# Nanobody designs against RsfS

The target was the ribosomal silencing factor RsfS from Bacteroidota.

Target sequence: MGKGRKESTGVTDSIVRGLLEKKGEKVALIDLRNIENRICDWFVISHAASTRLVDSLVWSVEDVVRRETGVKPCRIEGRENCIWVLLDYGDILVHIFQKPYREFYDLESLWADGRITFIDDNMEKKG

Starting nanobody, numbered sequentially along the chain: QVQLVESGGGLVQPGGSLRLSCAASGFTFRLYTMGWFRQDPGKEREFVAALRPAGSSTAYADSVKGRFTISRDNAKNTLYLQMNNPKPEDTAVYYCARGPPRANPYSLAGYDYWGQGTQVTVSS

Structure prediction before any mutation:
């Protein structure tokens, strides 16, 4: 199925579910597919208040994505300190920050040409 | 483990050309700011060129503008520096460096991993 409505991959949906299950804050999707020379198709960005909570989000995303899609990230970076954890799912890059560092790194501004959507705890955009 | 391995250095004559490569591994290369610096013995490393991951944002030292071109191949995890029309003052050890996506490209402090360096010598 194409991505016209919530045309993300099944992997993207599972990532968002994993984040919301452990109360990931301000979950954002950045759609990069119409950007020339893009480095991936999607960013998924969230944060938590503490490094322990960041670790919980990382664990949840891995678990939910694996259970629902069978997919593993090809690389995880930053897990040792949980200030900025990157999960590399190929065409999808997941960024999980300790809260102050989301503002510090400000990836949203650097990729502002993408189309950003914020997701709440109800998961679905109902209109 | 992050690794940056420079290659392609050597002896080149003024007006010639040389292409440096930096093979990157152990991190998601396409997401990071990458830079080239150079160093004379006993001095601090000086900025040469940098490339941010988004768009085509590049930065060059004034001394190399119009002569050097930085580029990257995200599929090969490789950073390049094309050195055209090199001059004797370009003689130095050249270092590949990695920084966060929004690193200040001009500042040494913006980069958190460095290669071993490759010698470039420009002579008549």
């Amino acid at each position: 199925m194409g991505k016209g409505r919530k045309e993300s991959t099944g992997v993207t949906d599972s990532i968002v579910r994993g984040l919301l299950e452990k109360k990931g804050e301000k979950v954002a999707l950045i759609d990069l597919r119409n950007i020339e020379n893009r480095i991936c198709d999607w960013f998924v960005i969230s944060h938590a208040a503490s490094t322990r909570l960041v670790d919980s989000l990382v664990w949840s995303v891995e678990d939910v994505v694996r259970r629902e899609t069978g997919v593993k990230p090809c690389r995880i970076e930053g897990r040792e300190n949980c200030i900025w954890v990157l999960l590399d799912y190929g065409d999808i890059l997941v960024h999980i920050f300790q809260k102050p560092y989301r503002e510090f790194y400000d990836l949203e501004s650097l990729w502002a040409d993408g189309r950003i959507t914020f997701i709440d705890d109800n998961m679905e955009k109902k209109g | 483990q992050v690794q940056l391995v420079e290659s392609g250095g050597g002896l080149v004559q003024p007006g010639g050309s040389l292409r440096l490569s930096c093979a990157a591994s152990g991190f998601t290369f396409r997401l990071y700011t990458m830079g080239w610096f150079r160093q004379d013995p006993g001095k601090e490393r000086e900025f040469v060129a940098a490339l941010r991951p988004a768009g085509s944002s590049t930065a060059y030292a004034d001394s190399v503008k119009g002569r050097f071109t930085i580029s990257r191949d995200n599929a090969k995890n490789t950073l390049y520096l094309q050195m055209n029309n090199p001059k004797p003052e370009d003689t130095a050890v050249y270092y590949c460096a990695r920084g966060p996506p929004r690193a200040n490209p001009y500042s040494l402090a913006g980069y958190d991993y460095w290669g071993q360096g490759t010698q470039v010598t420009v002579s008549s």

All structures and binding effects below, however plausible, were computed rather than measured.

## 1. G26Y and Y32W

Predicted binding strength for the G26Y/Y32W variant seemed level with the reference, the starting nanobody. In CDR1, G26 had made a backbone hydrogen bond to target R75, which Y26 only grazed. W32 gave up the tyrosine's hydrogen bond to target E77 and lay against target W84. Aromatic packing may have offset the lost bonds. Neither substitution was kept.

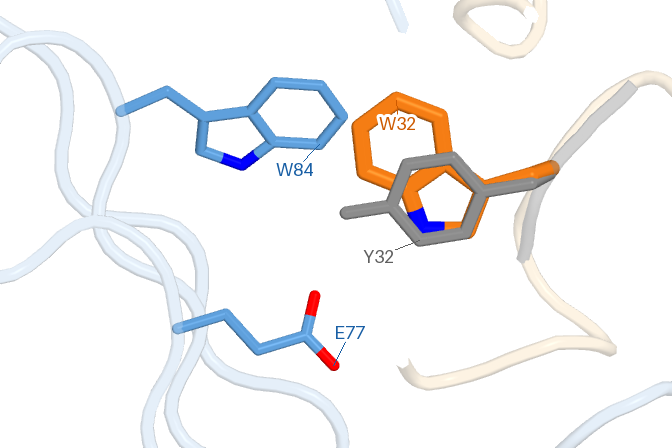
Y32W near target E77 and W84, with the old side chain gray, the new one orange and target residues blue. Throughout, dashed lines are the polar contacts of just the one model drawn; the text counts only contacts that most of the models share.

## 2. R52Y and P100V

The R52Y/P100V variant, modelled with the target, was seemingly a far weaker binder and could not be placed reliably. R52 in CDR2 had made no lasting contact, while P100 in CDR3 had rested against target Y105. Losing proline's rigidity may have loosened CDR3, but the tyrosine could also have been responsible.

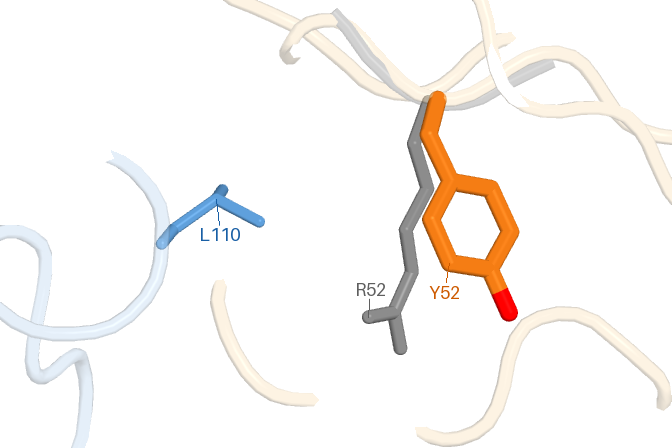
R52Y near target L110, overlaid on the reference pose.

## 3. S56R

With S56R, the binder was predicted to bind about as before. S56 in CDR2 had made no consistent contact, whereas arginine reached target L110 and W111 and formed a salt bridge with D113. However, binder L31, P53 and P101 all lost W111, perhaps cancelling the gain, though L31 picked up target I39. The reference stayed unchanged.

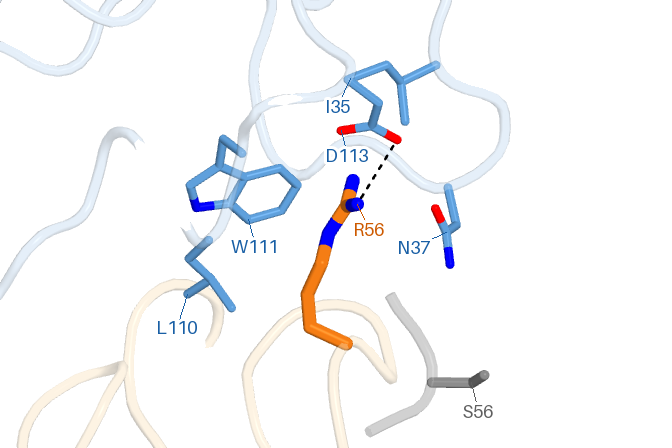
S56R near target L110, W111 and D113, with the old binder overlaid on the new pose.

## 4. L31F and S56R

Predicted binding strength for the L31F/S56R variant was higher than for the reference. L31 in CDR1 had touched target W84, L86, H95 and W111. Phenylalanine kept these and added I39, F43, L93 and L107, while R56 again paired with target D113. Binder T28 lost target L86, and binder P101 lost target W84.

Since S56R alone had made little difference, the gain probably came from the larger ring filling a hydrophobic pocket, possibly helped by the arginine. This design became the reference.

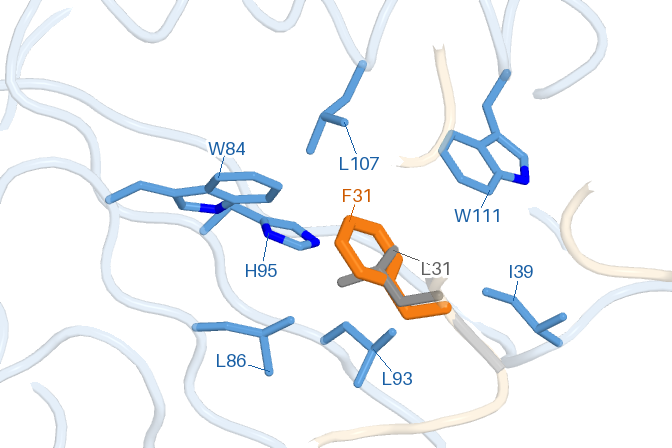
L31F among target I39, W84, L86, L93, H95, L107 and W111.

## 5. F31K

The modelled F31K variant was seemingly a far weaker binder, with no dependable placement on the target. Lysine removed the ring from the pocket and offered a charge to largely nonpolar surroundings, where shedding its water would probably be costly.

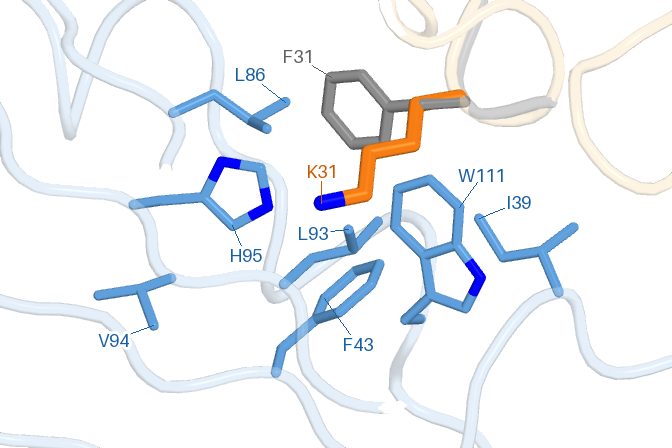
F31K near target I39, F43, L86, L93, H95 and W111, overlaid on the reference pose.

## 6. F27L and R52K

With F27L and R52K, the binder was expected to bind much as before. F27 in CDR1 had only brushed target R75 and E77, while L27 made a backbone hydrogen bond to R75. Lysine lost R52's faint contact with target L110, and binder T28 gained packing against target D88. These conservative substitutions at the interface's edge seemed tolerated, but were not kept.

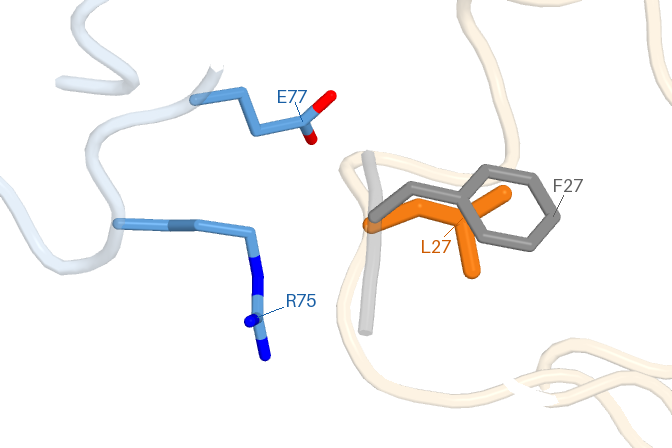
F27L beside target R75 and E77.

## 7. Y32Q

Predicted binding strength for the Y32Q variant fell far below the reference, and its pose was uncertain. Y32 had both hydrogen-bonded to target E77 and leaned against it. Glutamine can also donate a hydrogen bond, yet tryptophan had been tolerated in design 1 without that bond. The aromatic bulk therefore seemed the more important feature.

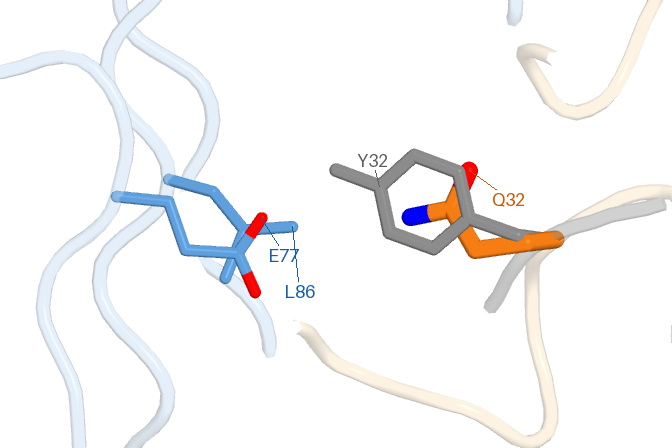
Y32Q near target E77 and L86, overlaid on the reference pose.

## 8. F31Y

In modelling, the F31Y variant appeared a far weaker binder and settled into no convincing pose. Tyrosine added only a hydroxyl to the ring that had sat among target I39, F43, L93 and their neighbours. The pocket may have had neither room nor a hydrogen-bond partner for it.

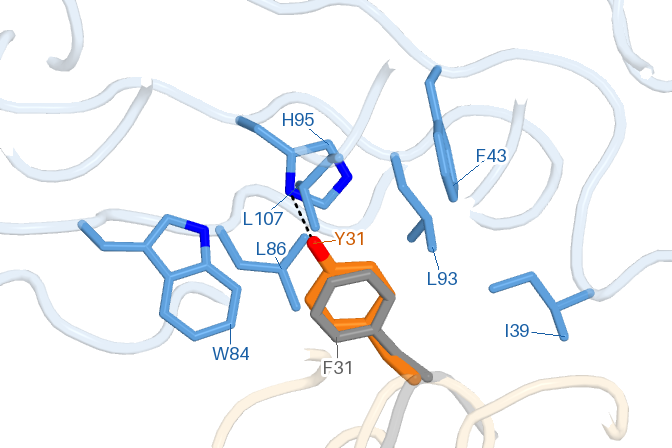
F31Y among target I39, F43, W84, L86, L93, H95 and L107.

## 9. T58P

With T58P, the binder was predicted to bind less readily. Neither residue at this CDR2 position held a contact with the target. However, binder R56 lost its salt bridge to target D113, and binder P101 shifted from target L107 to L110. Proline restricts the backbone and lacks an amide hydrogen, so it may have distorted the segment carrying R56.

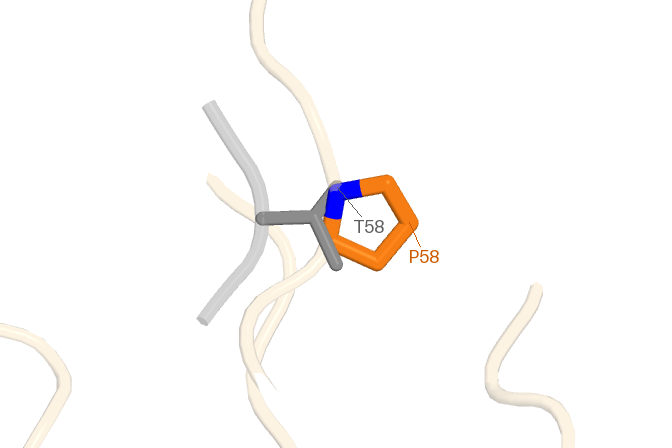
T58P, with no target residue close enough to be drawn.

## 10. T28E and R30L

Predicted binding strength for the T28E/R30L variant was far lower than for the reference, and no reliable complex emerged. In CDR1, T28 had hydrogen-bonded to target E77 and D88. R30 had formed a salt bridge with D88, lain against target I39 and bonded to the backbone of I39 and G90. Glutamate would probably be repelled by this acidic patch, and leucine could not supply arginine's polar bonds. Either could explain the loss.

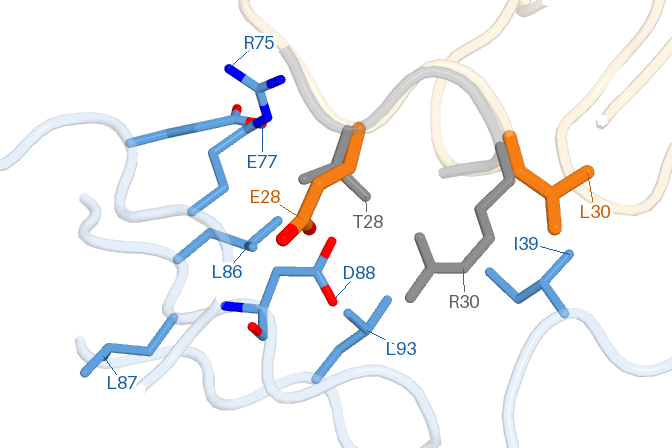
T28E and R30L near target I39, E77 and D88, overlaid on the reference pose.

## 11. R30K and Y32K

The modelled R30K/Y32K variant seemed a far weaker binder, without a trustworthy pose. Positive charges might appear suited to target D88 and E77. But K30 lacked the branched guanidinium group that had bridged D88 and the target backbone, and K32 lacked the ring that had lain against E77. Charge alone seemed insufficient, although the two effects were not separated.

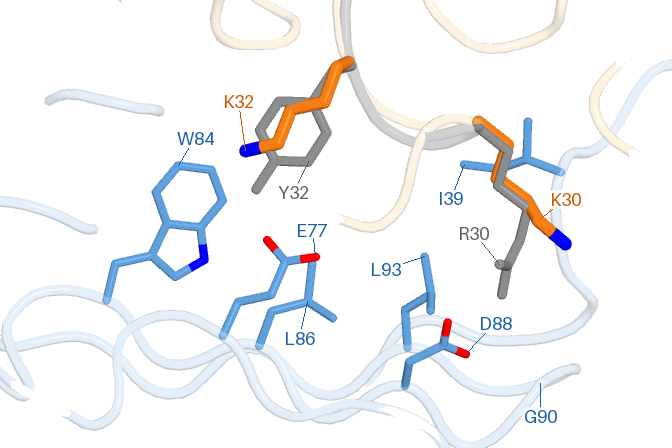
R30K and Y32K near target I39, E77, D88 and G90, overlaid on the reference pose.

## 12. P100A and P101T

With P100A and P101T, the binder was expected to bind far less readily, and its position was unresolved. P100 had contacted target Y105, and P101 target L107 and W111. Proline rings sit well against aromatic faces and stiffen loops, so replacing both may have cost CDR3 packing and shape together.

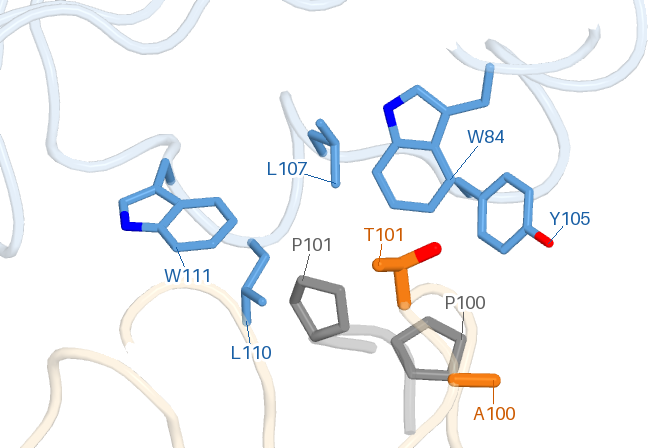
P100A and P101T near target W84, Y105, L107, L110 and W111, overlaid on the reference pose.

## 13. R52E

Predicted binding strength for the R52E variant was higher than for the reference. R52 had only skimmed target L110, and glutamate made no lasting contact. Binder P101 lost target L107, and binder R102 lost target D106. The contacts did not explain the gain, though the charge reversal may have acted indirectly on the binder's loops. This design became the reference, carrying L31F, R52E and S56R.

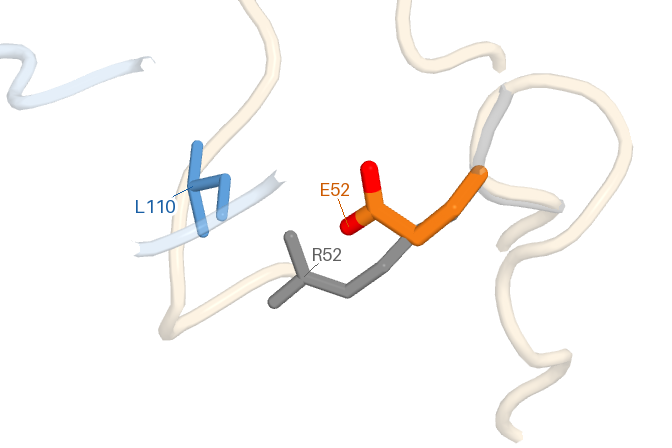
R52E near target L110.

## 14. F31M and P100K

Modelled with the target, the F31M/P100K variant was seemingly a far weaker binder. Methionine retained target I39, F43, L93 and H95 but lost W84, L86, L107 and W111. K100 lost the proline's contacts with target W84 and Y105. Binder P101 moved onto those residues and off W111, while binder R56 lost target W111 and its bond to the L110 backbone. An underfilled pocket, a rearranged CDR3 or both may have been responsible.

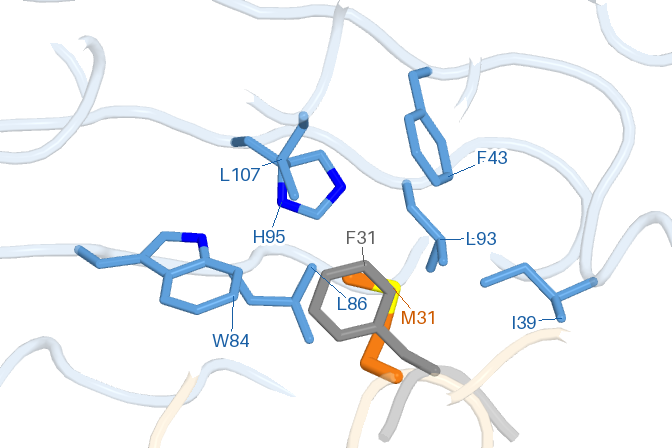
F31M among target I39, F43, W84, L86, L93, H95 and L107.

## 15. A54R and R98A

With A54R and R98A, the binder was predicted to bind far less readily and had no well-defined pose. A54 in CDR2 had lightly touched target N37 and I39, and R98 in CDR3 had just reached target E77. Such marginal contacts did not explain the loss. Crowding by R54 or lost loop support from R98 were both possible.

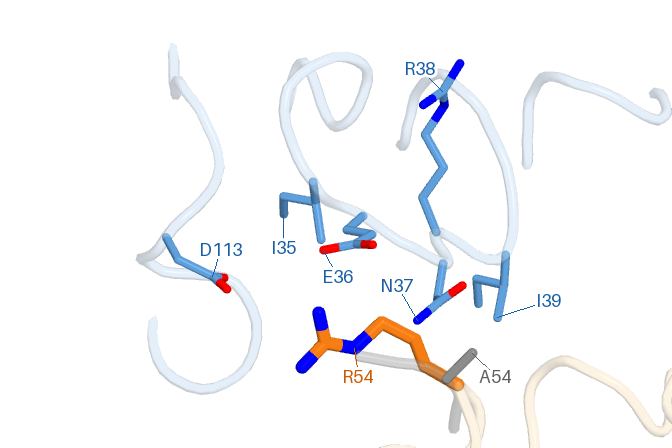
A54R near target N37, R38 and I39, overlaid on the reference pose.

## 16. F27D

Predicted binding strength for the F27D variant was far below the reference. Where phenylalanine had grazed target R75 and E77, aspartate pressed against E77 and G78 and hydrogen-bonded to the G78 backbone. This put its negative charge near target E77 and E80.

Binder T28 lost its bond to target D88, and binder R30 lost target I39. New packing by binder Y32, P53 and A54 did not compensate. As leucine had been tolerated here, charge repulsion or loss of a hydrophobic support for CDR1 seemed likely.

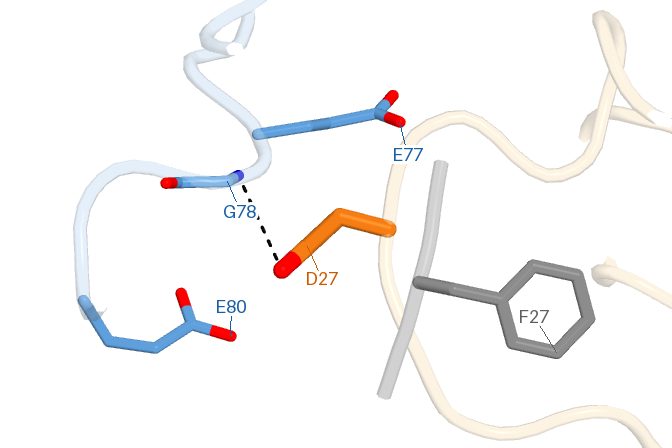
F27D near target E77, G78 and E80, with the old binder overlaid on the new pose.

## 17. G26Y and A54P

The modelled G26Y/A54P variant was seemingly no different as a binder. Y26 again replaced the backbone bond to target R75 with a glancing contact. Position 54 traded light contact with target N37 and I39 for light contact with W111, which binder R56 no longer lay against. Both substitutions appeared peripheral, and neither was kept.

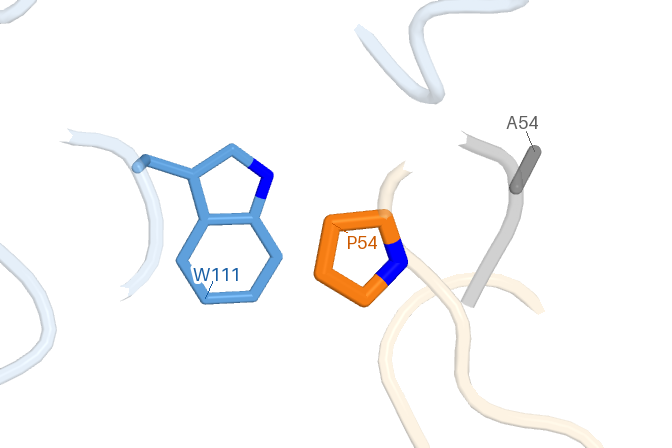
A54P near target W111, with the old binder overlaid on the new pose.

## 18. R56M and P101W

With R56M and P101W, the binder was expected to bind far less readily, and no credible pose was found. Methionine could reproduce neither R56's salt bridge to target D113 nor its hydrogen bond to the L110 backbone. Tryptophan put a much larger ring where P101 had met target W111. Since serine had served at position 56 earlier, crowding by W101 was plausible but unproven.

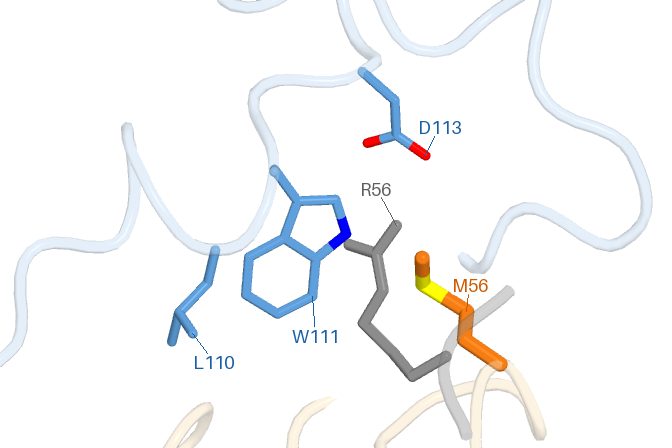
R56M near target L110, W111 and D113, overlaid on the reference pose.

## Final design

Design 13, carrying L31F, R52E and S56R, was the best overall. Its predicted binding was far stronger than the starting nanobody's, and its interface was modelled with confidence.

Final sequence: QVQLVESGGGLVQPGGSLRLSCAASGFTFRFYTMGWFRQDPGKEREFVAALEPAGRSTAYADSVKGRFTISRDNAKNTLYLQMNNPKPEDTAVYYCARGPPRANPYSLAGYDYWGQGTQVTVSS

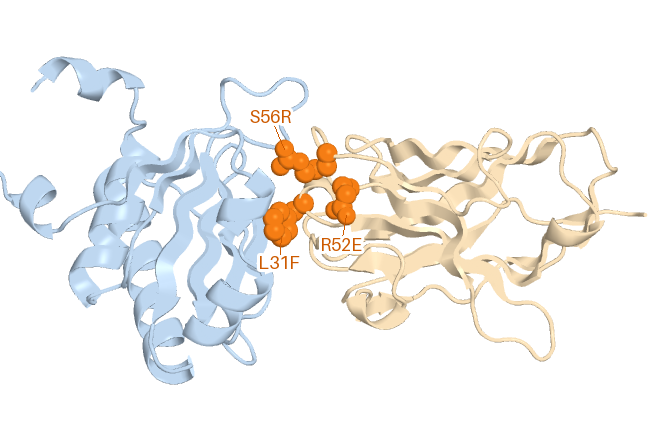
The final complex, with the target pale blue, the binder pale orange and side chains differing from the start as orange spheres.

## What the predictions favored

CDR1 carried much of the interface. The predictions favored phenylalanine at binder position 31, in the pocket formed by target I39, F43, W84, L86, L93, H95, L107 and W111. Beside it, they favored a small hydrogen-bonding residue at binder position 28 and arginine at 30 for the acidic patch of target E77 and D88, with an aromatic ring at binder position 32 and a hydrophobic residue at 27.

In CDR2, the preferred design had arginine at 56, reaching target L110, W111 and D113, and glutamate at 52, whose benefit remained unexplained. In CDR3, it kept prolines at 100 and 101 against target W84, Y105 and W111, although these were never substituted alone. Binder position 26 seemed permissive.

The predictions argued against a charge or hydroxyl at binder position 31, acidic residues facing target E77, loss of the ring at binder position 32, and proline at 58.